A binder for this site on the ClpX-type ZB domain-containing protein from a Phycisphaerales bacterium faces two kinds of chemistry at once. Aromatic and aliphatic side chains, which gain from being hidden from water, lie beside acidic ones, which are costly to bury without a polar partner.

Target sequence: MHDETSTGNDFFRCDFCLRGWREELPMVEGHKGSLICMECLTDACREVVIQRAGIAHEEITACTLCLQHRESQYWQRADYDHDAPGAPDLAQAQLSPAAICEQCIIQCAGMMEKDPDTNWVRPG

Starting minibinder: SLEELAKGMTFSELWNLFKETQRAKREARKRVAAGIEPEENRRRIARLDATIELIVEEAKKAQ

Computed backbone of the complex, before any changes:
């Protein structure tokens, strides 16, 4: 009897929350294999685009998705949900250093809205 | 062969193939659950699982 939660392969992971890919967690890619999942993208849209409460660019070296340093706000995952499906075993609670710039947030939101495998609706 | 084709793919191409393969697996799973050609679709799932393993192996090399 097979376990109904068999997502199998966790190699492809969100660079922000570190959750492995699952059918219920679509992701979009940036440069050189960088990935952002639907839930992180939702939070990034809400915090940066809607609330204007992102991280100042002076605190960020470069965007993980485009590899550039744009002079806009950035988003990073501030905490993990260690109980989320696909979450890695983080014996050392270490946050990902990945950061995404506002332009990439908007571009990724457009890509996620067009993905036929998702019903994702951009916040706002 | 698929192995030969996959060796020439970039990480982005492998990610896209992974998504397409997972979509095909999801559709085959639905057919099994609906009783539509269940033995053939179980065999298709097994082949798609092998394809996913190959994609992951090649993606590790392409990073």
């Amino acid at each position: 009897m097979h376990d109904e939660t068999s997502t199998g392969n966790d190699f492809f992971r969100c660079d922000f929350c570190l959750r492995g890919w699952r059918e219920e967690l679509p992701m979009v890619e940036g440069h050189k294999g960088s990935l952002i999942c639907m839930e992180c993208l939702t939070d990034a849209c809400r915090e940066v685009v809607i609330q204007r409460a992102g991280i100042a660019h002076e605190e960020i070296t470069a965007c993980t998705l485009c590899l550039q340093h744009r002079e806009s706000q950035y988003w990073q995952r501030a905490d993990y949900d260690h109980d989320a499906p696909g979450a890695p075993d983080l014996a050392q609670a270490q946050l990902s250093p990945a950061a995404i710039c506002e332009q990439c947030i908007i571009q990724c939101a457009g890509m996620m809205e067009k993905d036929p495998d998702t019903n994702w609706v951009r916040p706002g | 062969s698929l192995e030969e084709l996959a060796k020439g793919m970039t990480f982005s191409e492998l990610w896209n193939l992974f998504k397409e393969t997972q979509r095909a697996k999801r559709e085959a799973r639905k057919r099994v659950a609906a009783g539509i050609e269940p033995e053939e679709n179980r065999r298709r799932i097994a082949r798609l699982d092998a394809t996913i393993e190959l994609i992951v192996e090649e993606a590790k090399k392409a990073q």

All structures and changes in binding described here are computed predictions, untested by experiment.

The binder meets the target with its second and third helices. Each trial edits the parent sequence, the best design so far, and its edits carry forward only if the calculation favors them.

## Trial 1: Positions 15 and 63

Trp15Ile + Gln63Gly is strongly disfavored by the calculation. On binder helix 2, Trp15 spans target Phe12, Trp21, Met27, Glu29 and Leu35, and the smaller isoleucine loses Trp21 and Met27. Glycine at the binder's end also gives up target Phe11. Losing the broad indole ring is probably the larger cost, although the edits are not separated.

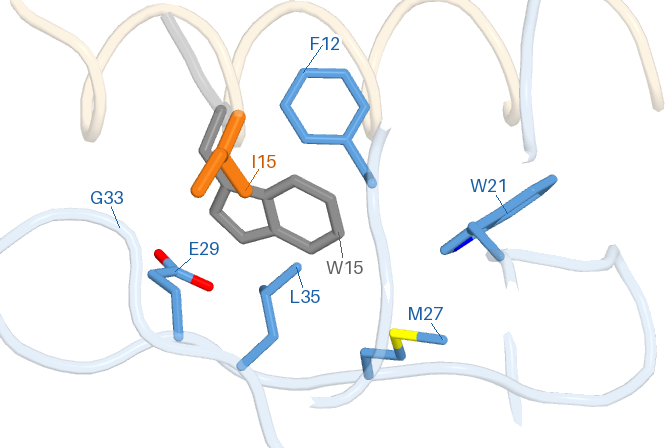
Trp15Ile, with the old side chain gray and the new one orange, among blue target residues including Phe12, Trp21 and Met27. Only one of the repeated predictions is pictured each time, with dashes for its possible hydrogen bonds; the description keeps to bonds found in a majority of the models.

## Trial 2: Positions 23 and 26

The calculation disfavors Arg23Ile + Arg26His. Both helix 2 arginines form salt bridges to target Asp117, and Arg26 also pairs with target Glu23. Isoleucine merely rests against Glu23, histidine finds no lasting partner, and the binder shifts, breaking its Arg29 bridge to Glu23. Reduced charge pairing may contribute.

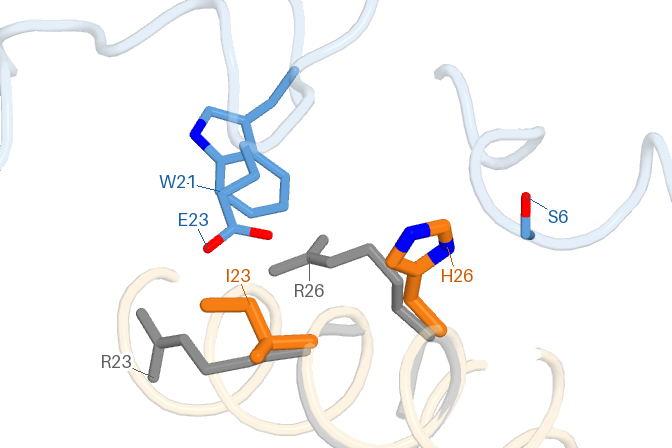
Arg23Ile + Arg26His near target Ser6, Trp21 and Glu23, with the old binder overlaid on the new pose.

## Trial 3: Positions 26 and 56

Arg26Glu + Val56Ile leaves the prediction essentially unchanged, so the parent sequence stays. Binder positions 26 and 29 lose their salt bridges, while Ile56 on helix 3 keeps valine's contact with target Phe11. Either those bridges are dispensable, or new contacts, such as binder Lys19 against target Trp21, compensate.

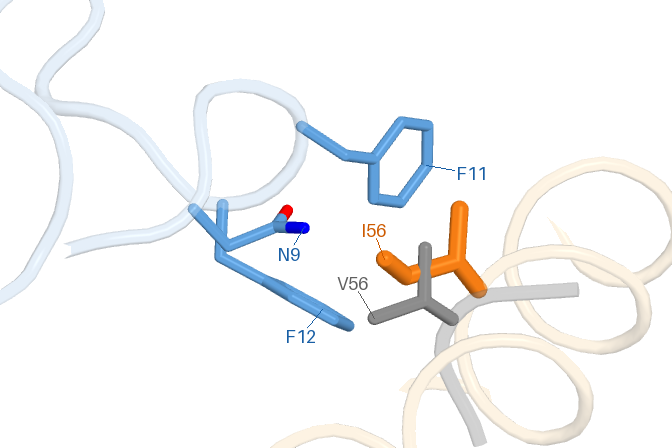
Val56Ile beside target Asn9, Phe11 and Phe12.

## Trial 4: Positions 56 and 59

Val56Met + Ala59Ser is disfavored. Methionine leaves target Phe11 and only grazes Asn9, while serine keeps Phe11 but loses Phe12. Helix 3 thus covers less of this aromatic pair, a plausible cost.

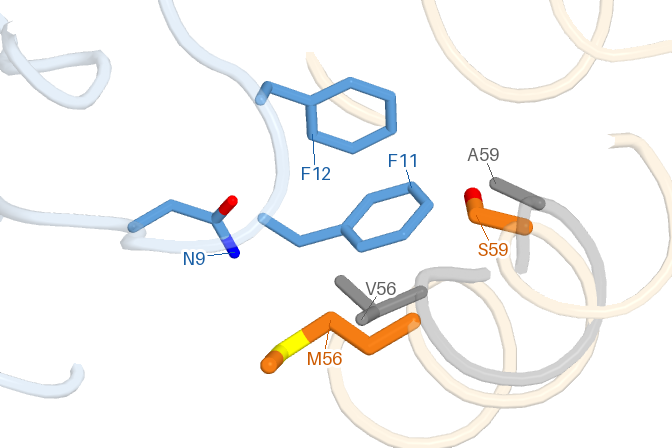
Val56Met + Ala59Ser with target Asn9, Phe11 and Phe12.

## Trial 5: Positions 3 and 19

Glu3Arg + Lys19Ile is favored by the calculation and becomes the parent sequence. Position 3, on helix 1, has no lasting target contact before or after. On helix 2, isoleucine replaces an unengaged lysine and settles against target Trp21. Binder Asn16 also gains a hydrogen bond to target Glu29, and binder Arg23 a salt bridge to target Asp115. Nonpolar cover for Trp21 is the most direct explanation, though the charge reversal could help too.

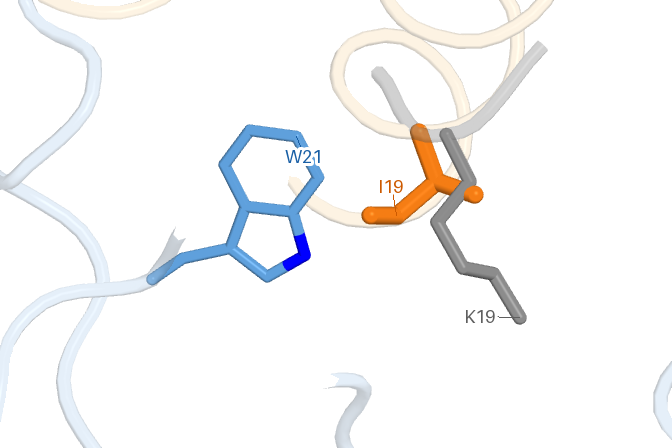
Lys19Ile next to target Trp21.

## Trial 6: Positions 15 and 22

The calculation strongly disfavors Trp15Lys + Gln22Arg. Lysine, like isoleucine earlier, misses target Trp21 and Met27, and its flexible, charged chain seems a poor substitute for a flat ring. Arg22 on binder helix 2 still touches Trp21 but lacks glutamine's hydrogen bond to target Asn9, and the binder moves.

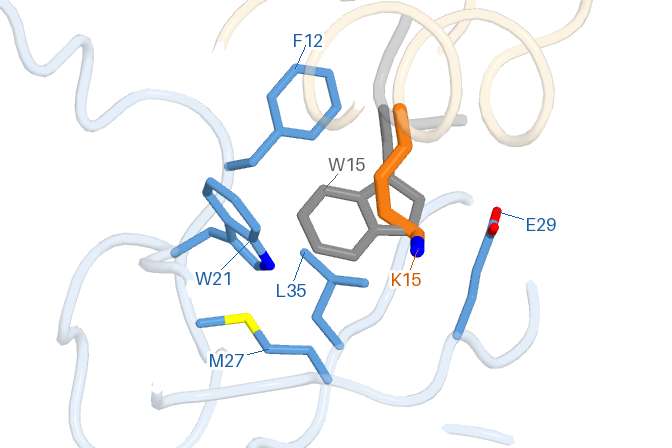
Trp15Lys among target Phe12, Trp21, Met27, Glu29 and Leu35.

## Trial 7: Positions 22 and 59

Gln22Arg + Ala59Met is disfavored. Methionine retains alanine's contacts with target Phe11 and Phe12, but arginine again forfeits the bond to target Asn9. The binder repositions and loses polar links to target Glu23 and Glu29, suggesting that its Gln22 helps hold the alignment.

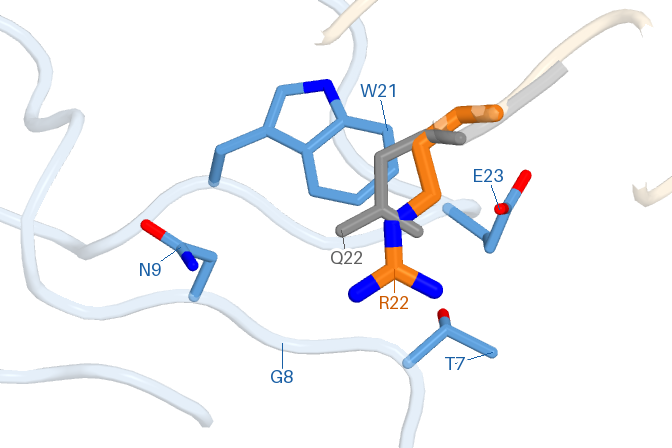
Gln22Arg near target Asn9, Trp21 and Glu23.

## Trial 8: Positions 15 and 59

Trp15Lys + Ala59Met is heavily disfavored by the calculation. No reliable bound arrangement emerges, so new contacts cannot be read. Earlier trials point to the missing tryptophan as the likelier cause.

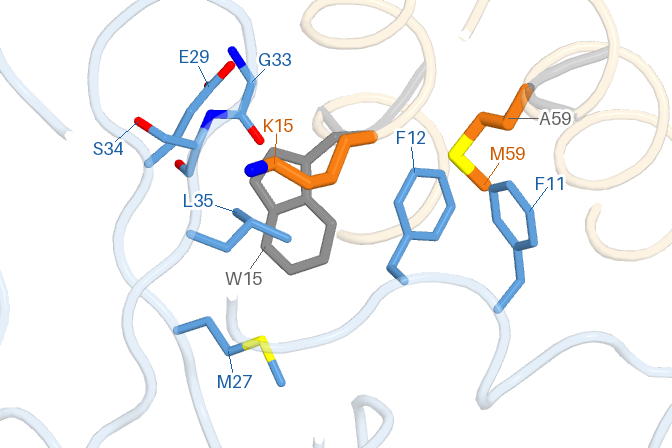
Trp15Lys + Ala59Met overlaid on the earlier design's pose, near target Phe11, Phe12, Met27 and Leu35.

## Trial 9: Positions 15 and 25

With Trp15Lys + Lys25Gln, the design is again strongly disfavored and cannot be placed with confidence. Binder Lys25 has no stable target contact to lose, which strengthens the inference that Trp15 anchors the binder.

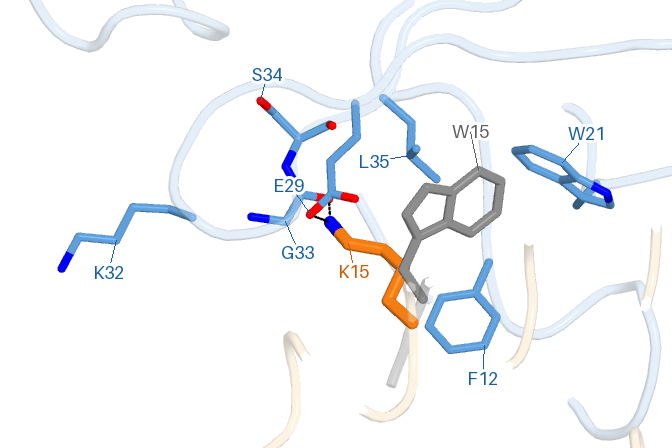
Trp15Lys with target Phe12, Trp21, Glu29 and Leu35.

## Trial 10: Positions 53 and 59

The calculation disfavors Glu53Asp + Ala59Pro. Neither acid at binder position 53 engages the target, while proline loses alanine's contacts with target Phe11 and Phe12. Lacking a backbone amide hydrogen, proline may distort the end of helix 3, consistent with binder Gln63 also leaving the target.

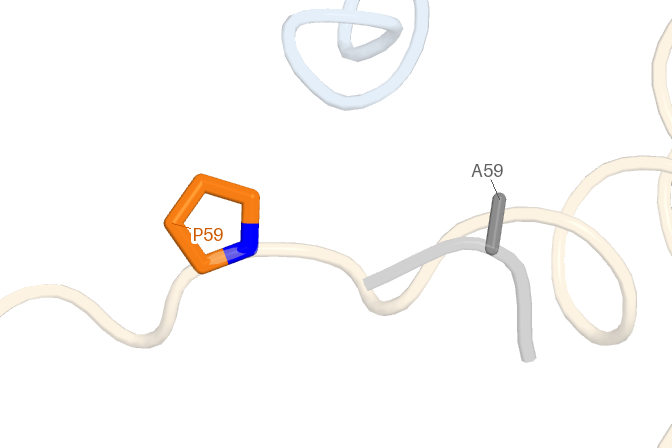
Ala59Pro, with the old binder overlaid on the new pose and no target residue near enough to draw.

## Trial 11: Positions 30 and 59

Lys30Glu + Ala59Met is favored, and both edits join the parent sequence. Methionine reaches target His2 as well as Phe11 and Phe12, and binder Lys60 gains a hydrogen bond to the backbone of target Glu4. The binder's own Phe11 leaves the target phenylalanines for His2. Position 30, on helix 2, stays out of contact. Methionine's reach may help, but it also appears in disfavored trials 7 and 8, so the accompanying edit matters.

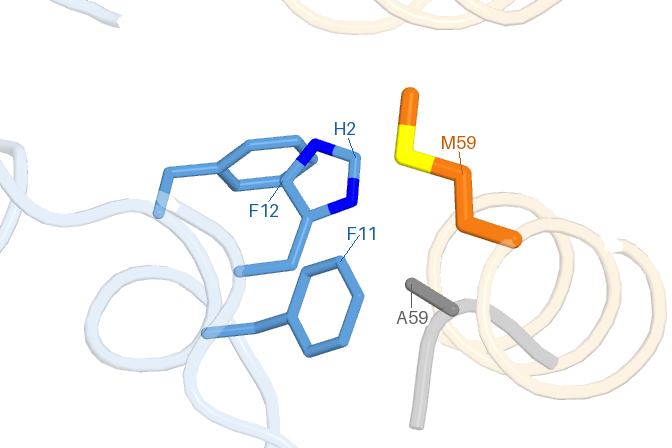
Ala59Met beside target His2, Phe11 and Phe12.

## Trial 12: Positions 12 and 26

Ser12Asp + Arg26Tyr is strongly disfavored, with no dependable model of the complex. In the parent sequence, Ser12 on helix 2 hydrogen-bonds to target Glu29, so aspartate would bring like charges together. Tyrosine cannot keep the salt bridge to target Asp117, but trial 3 tolerates that loss, making the serine edit the stronger suspect.

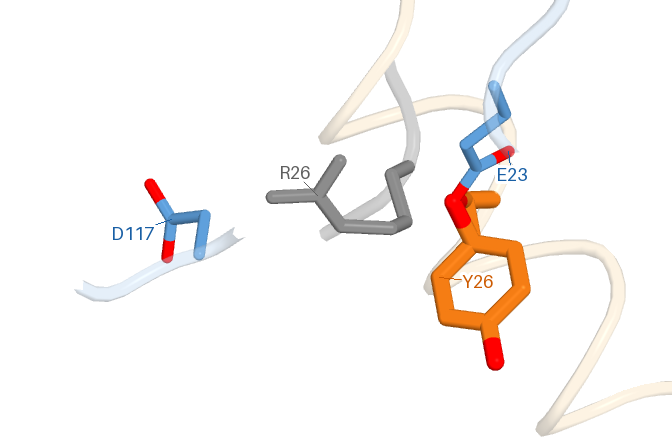
Arg26Tyr with target Glu23 and Asp117.

## Trial 13: Positions 11 and 18

The calculation disfavors Phe11Asp + Phe18Val, both on helix 2. Binder Phe11 lies against target His2 and Lys32, whereas aspartate only brushes His2 and Glu29. Valine keeps target Phe12 and Trp21 but loses Asn9. Reduced aromatic cover at position 18, or an acid near Glu29, could be responsible.

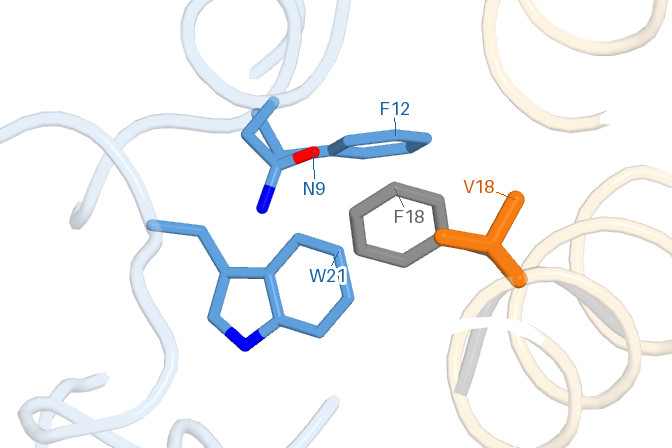
Phe18Val near target Asn9, Phe12 and Trp21.

## Trial 14: Positions 12 and 52

Ser12Ala + Ile52Gln is strongly disfavored and yields no trustworthy placement. Alanine lacks the hydroxyl that bonds to target Glu29, and a second large setback involving binder Ser12 suggests that this bond matters. Ile52 on helix 3 only skims target Gly8 and Asn9, though a polar replacement might disturb the binder's fold.

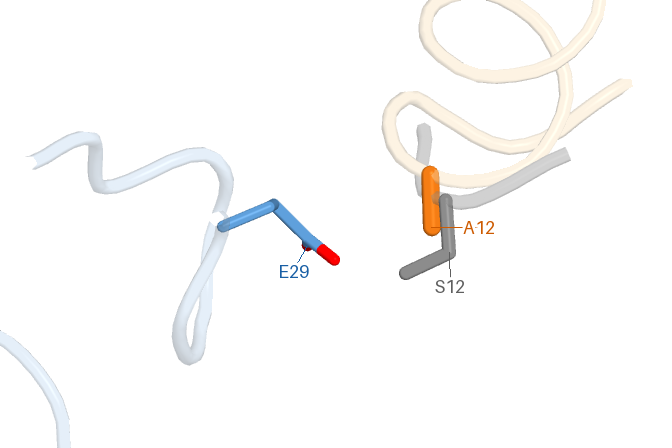
Ser12Ala beside target Glu29.

## Trial 15: Positions 11 and 59

Phe11Arg + Met59Tyr is favored by the calculation and is carried forward. Tyrosine keeps methionine's contacts with target His2, Phe11 and Phe12 and adds a hydrogen bond to His2, while binder Val56 gains target Thr7. Arginine trades phenylalanine's contacts for a light touch on target His2 and Glu29. The gain plausibly comes from tyrosine, whose ring and hydroxyl suit this mixed patch, but neither edit is tested alone.

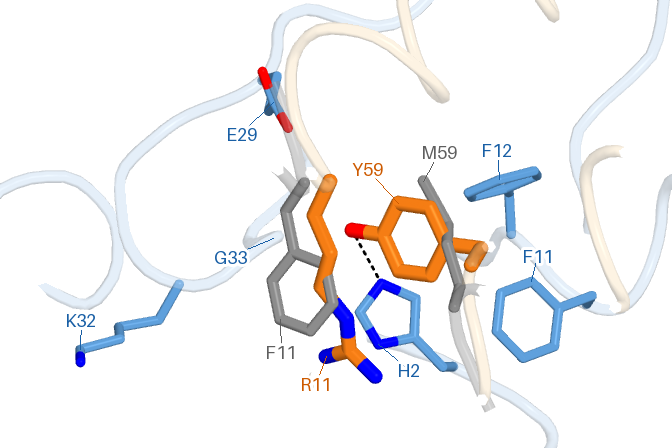
Phe11Arg + Met59Tyr with target His2, Phe11, Phe12 and Glu29.

## Trial 16: Positions 26 and 29

Arg26Asn + Arg29Glu is strongly disfavored. Asparagine hydrogen-bonds to target Glu23 but loses the bridge to target Asp117, and binder position 29 loses its bridge to Glu23. Trial 3 tolerates similar losses, so contacts alone do not explain the size of the drop. Repulsion between the new glutamate and target Glu23 may add to it.

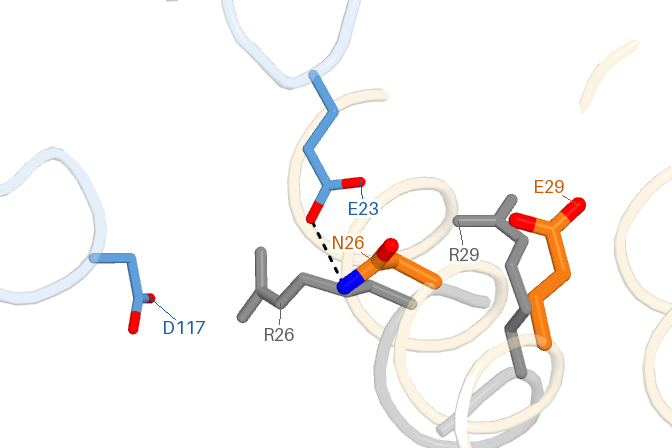
Arg26Asn + Arg29Glu near target Glu23 and Asp117.

## What the predictions favor

The best design comes from trial 15 and carries Glu3Arg + Phe11Arg + Lys19Ile + Lys30Glu + Ala59Tyr. It is strongly favored over the start, and its interface is predicted with confidence.

Final sequence: SLRELAKGMTRSELWNLFIETQRAKREARERVAAGIEPEENRRRIARLDATIELIVEEYKKAQ

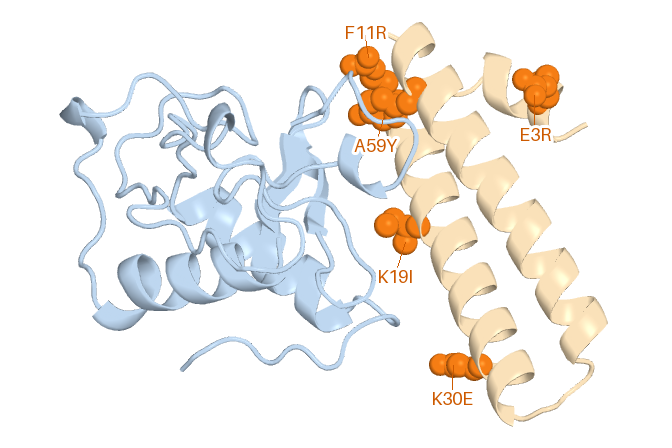
The final complex, with the target pale blue, the binder pale orange and side chains that differ from the start as orange spheres.

The predictions favor a nonpolar core on binder helix 2, with Trp15 spread across the patch around target Phe12, Trp21 and Met27, supported by Phe18 and Ile19. On helix 3, they favor a branched nonpolar residue at 56 and tyrosine at 59, which covers the target phenylalanines and bonds to His2. Around this core, the binder's neutral Ser12 and Gln22 hydrogen-bond to target Glu29 and Asn9, and its arginines at 23, 26 and 29 meet target Asp117 and Glu23, with Arg26 replaceable in at least one setting.

Since all edits come in pairs, the cautions are inferences: avoid replacing binder Trp15 or Ser12, shrinking Phe18, placing arginine at 22, putting serine or proline at 59, or removing two of the interface arginines together.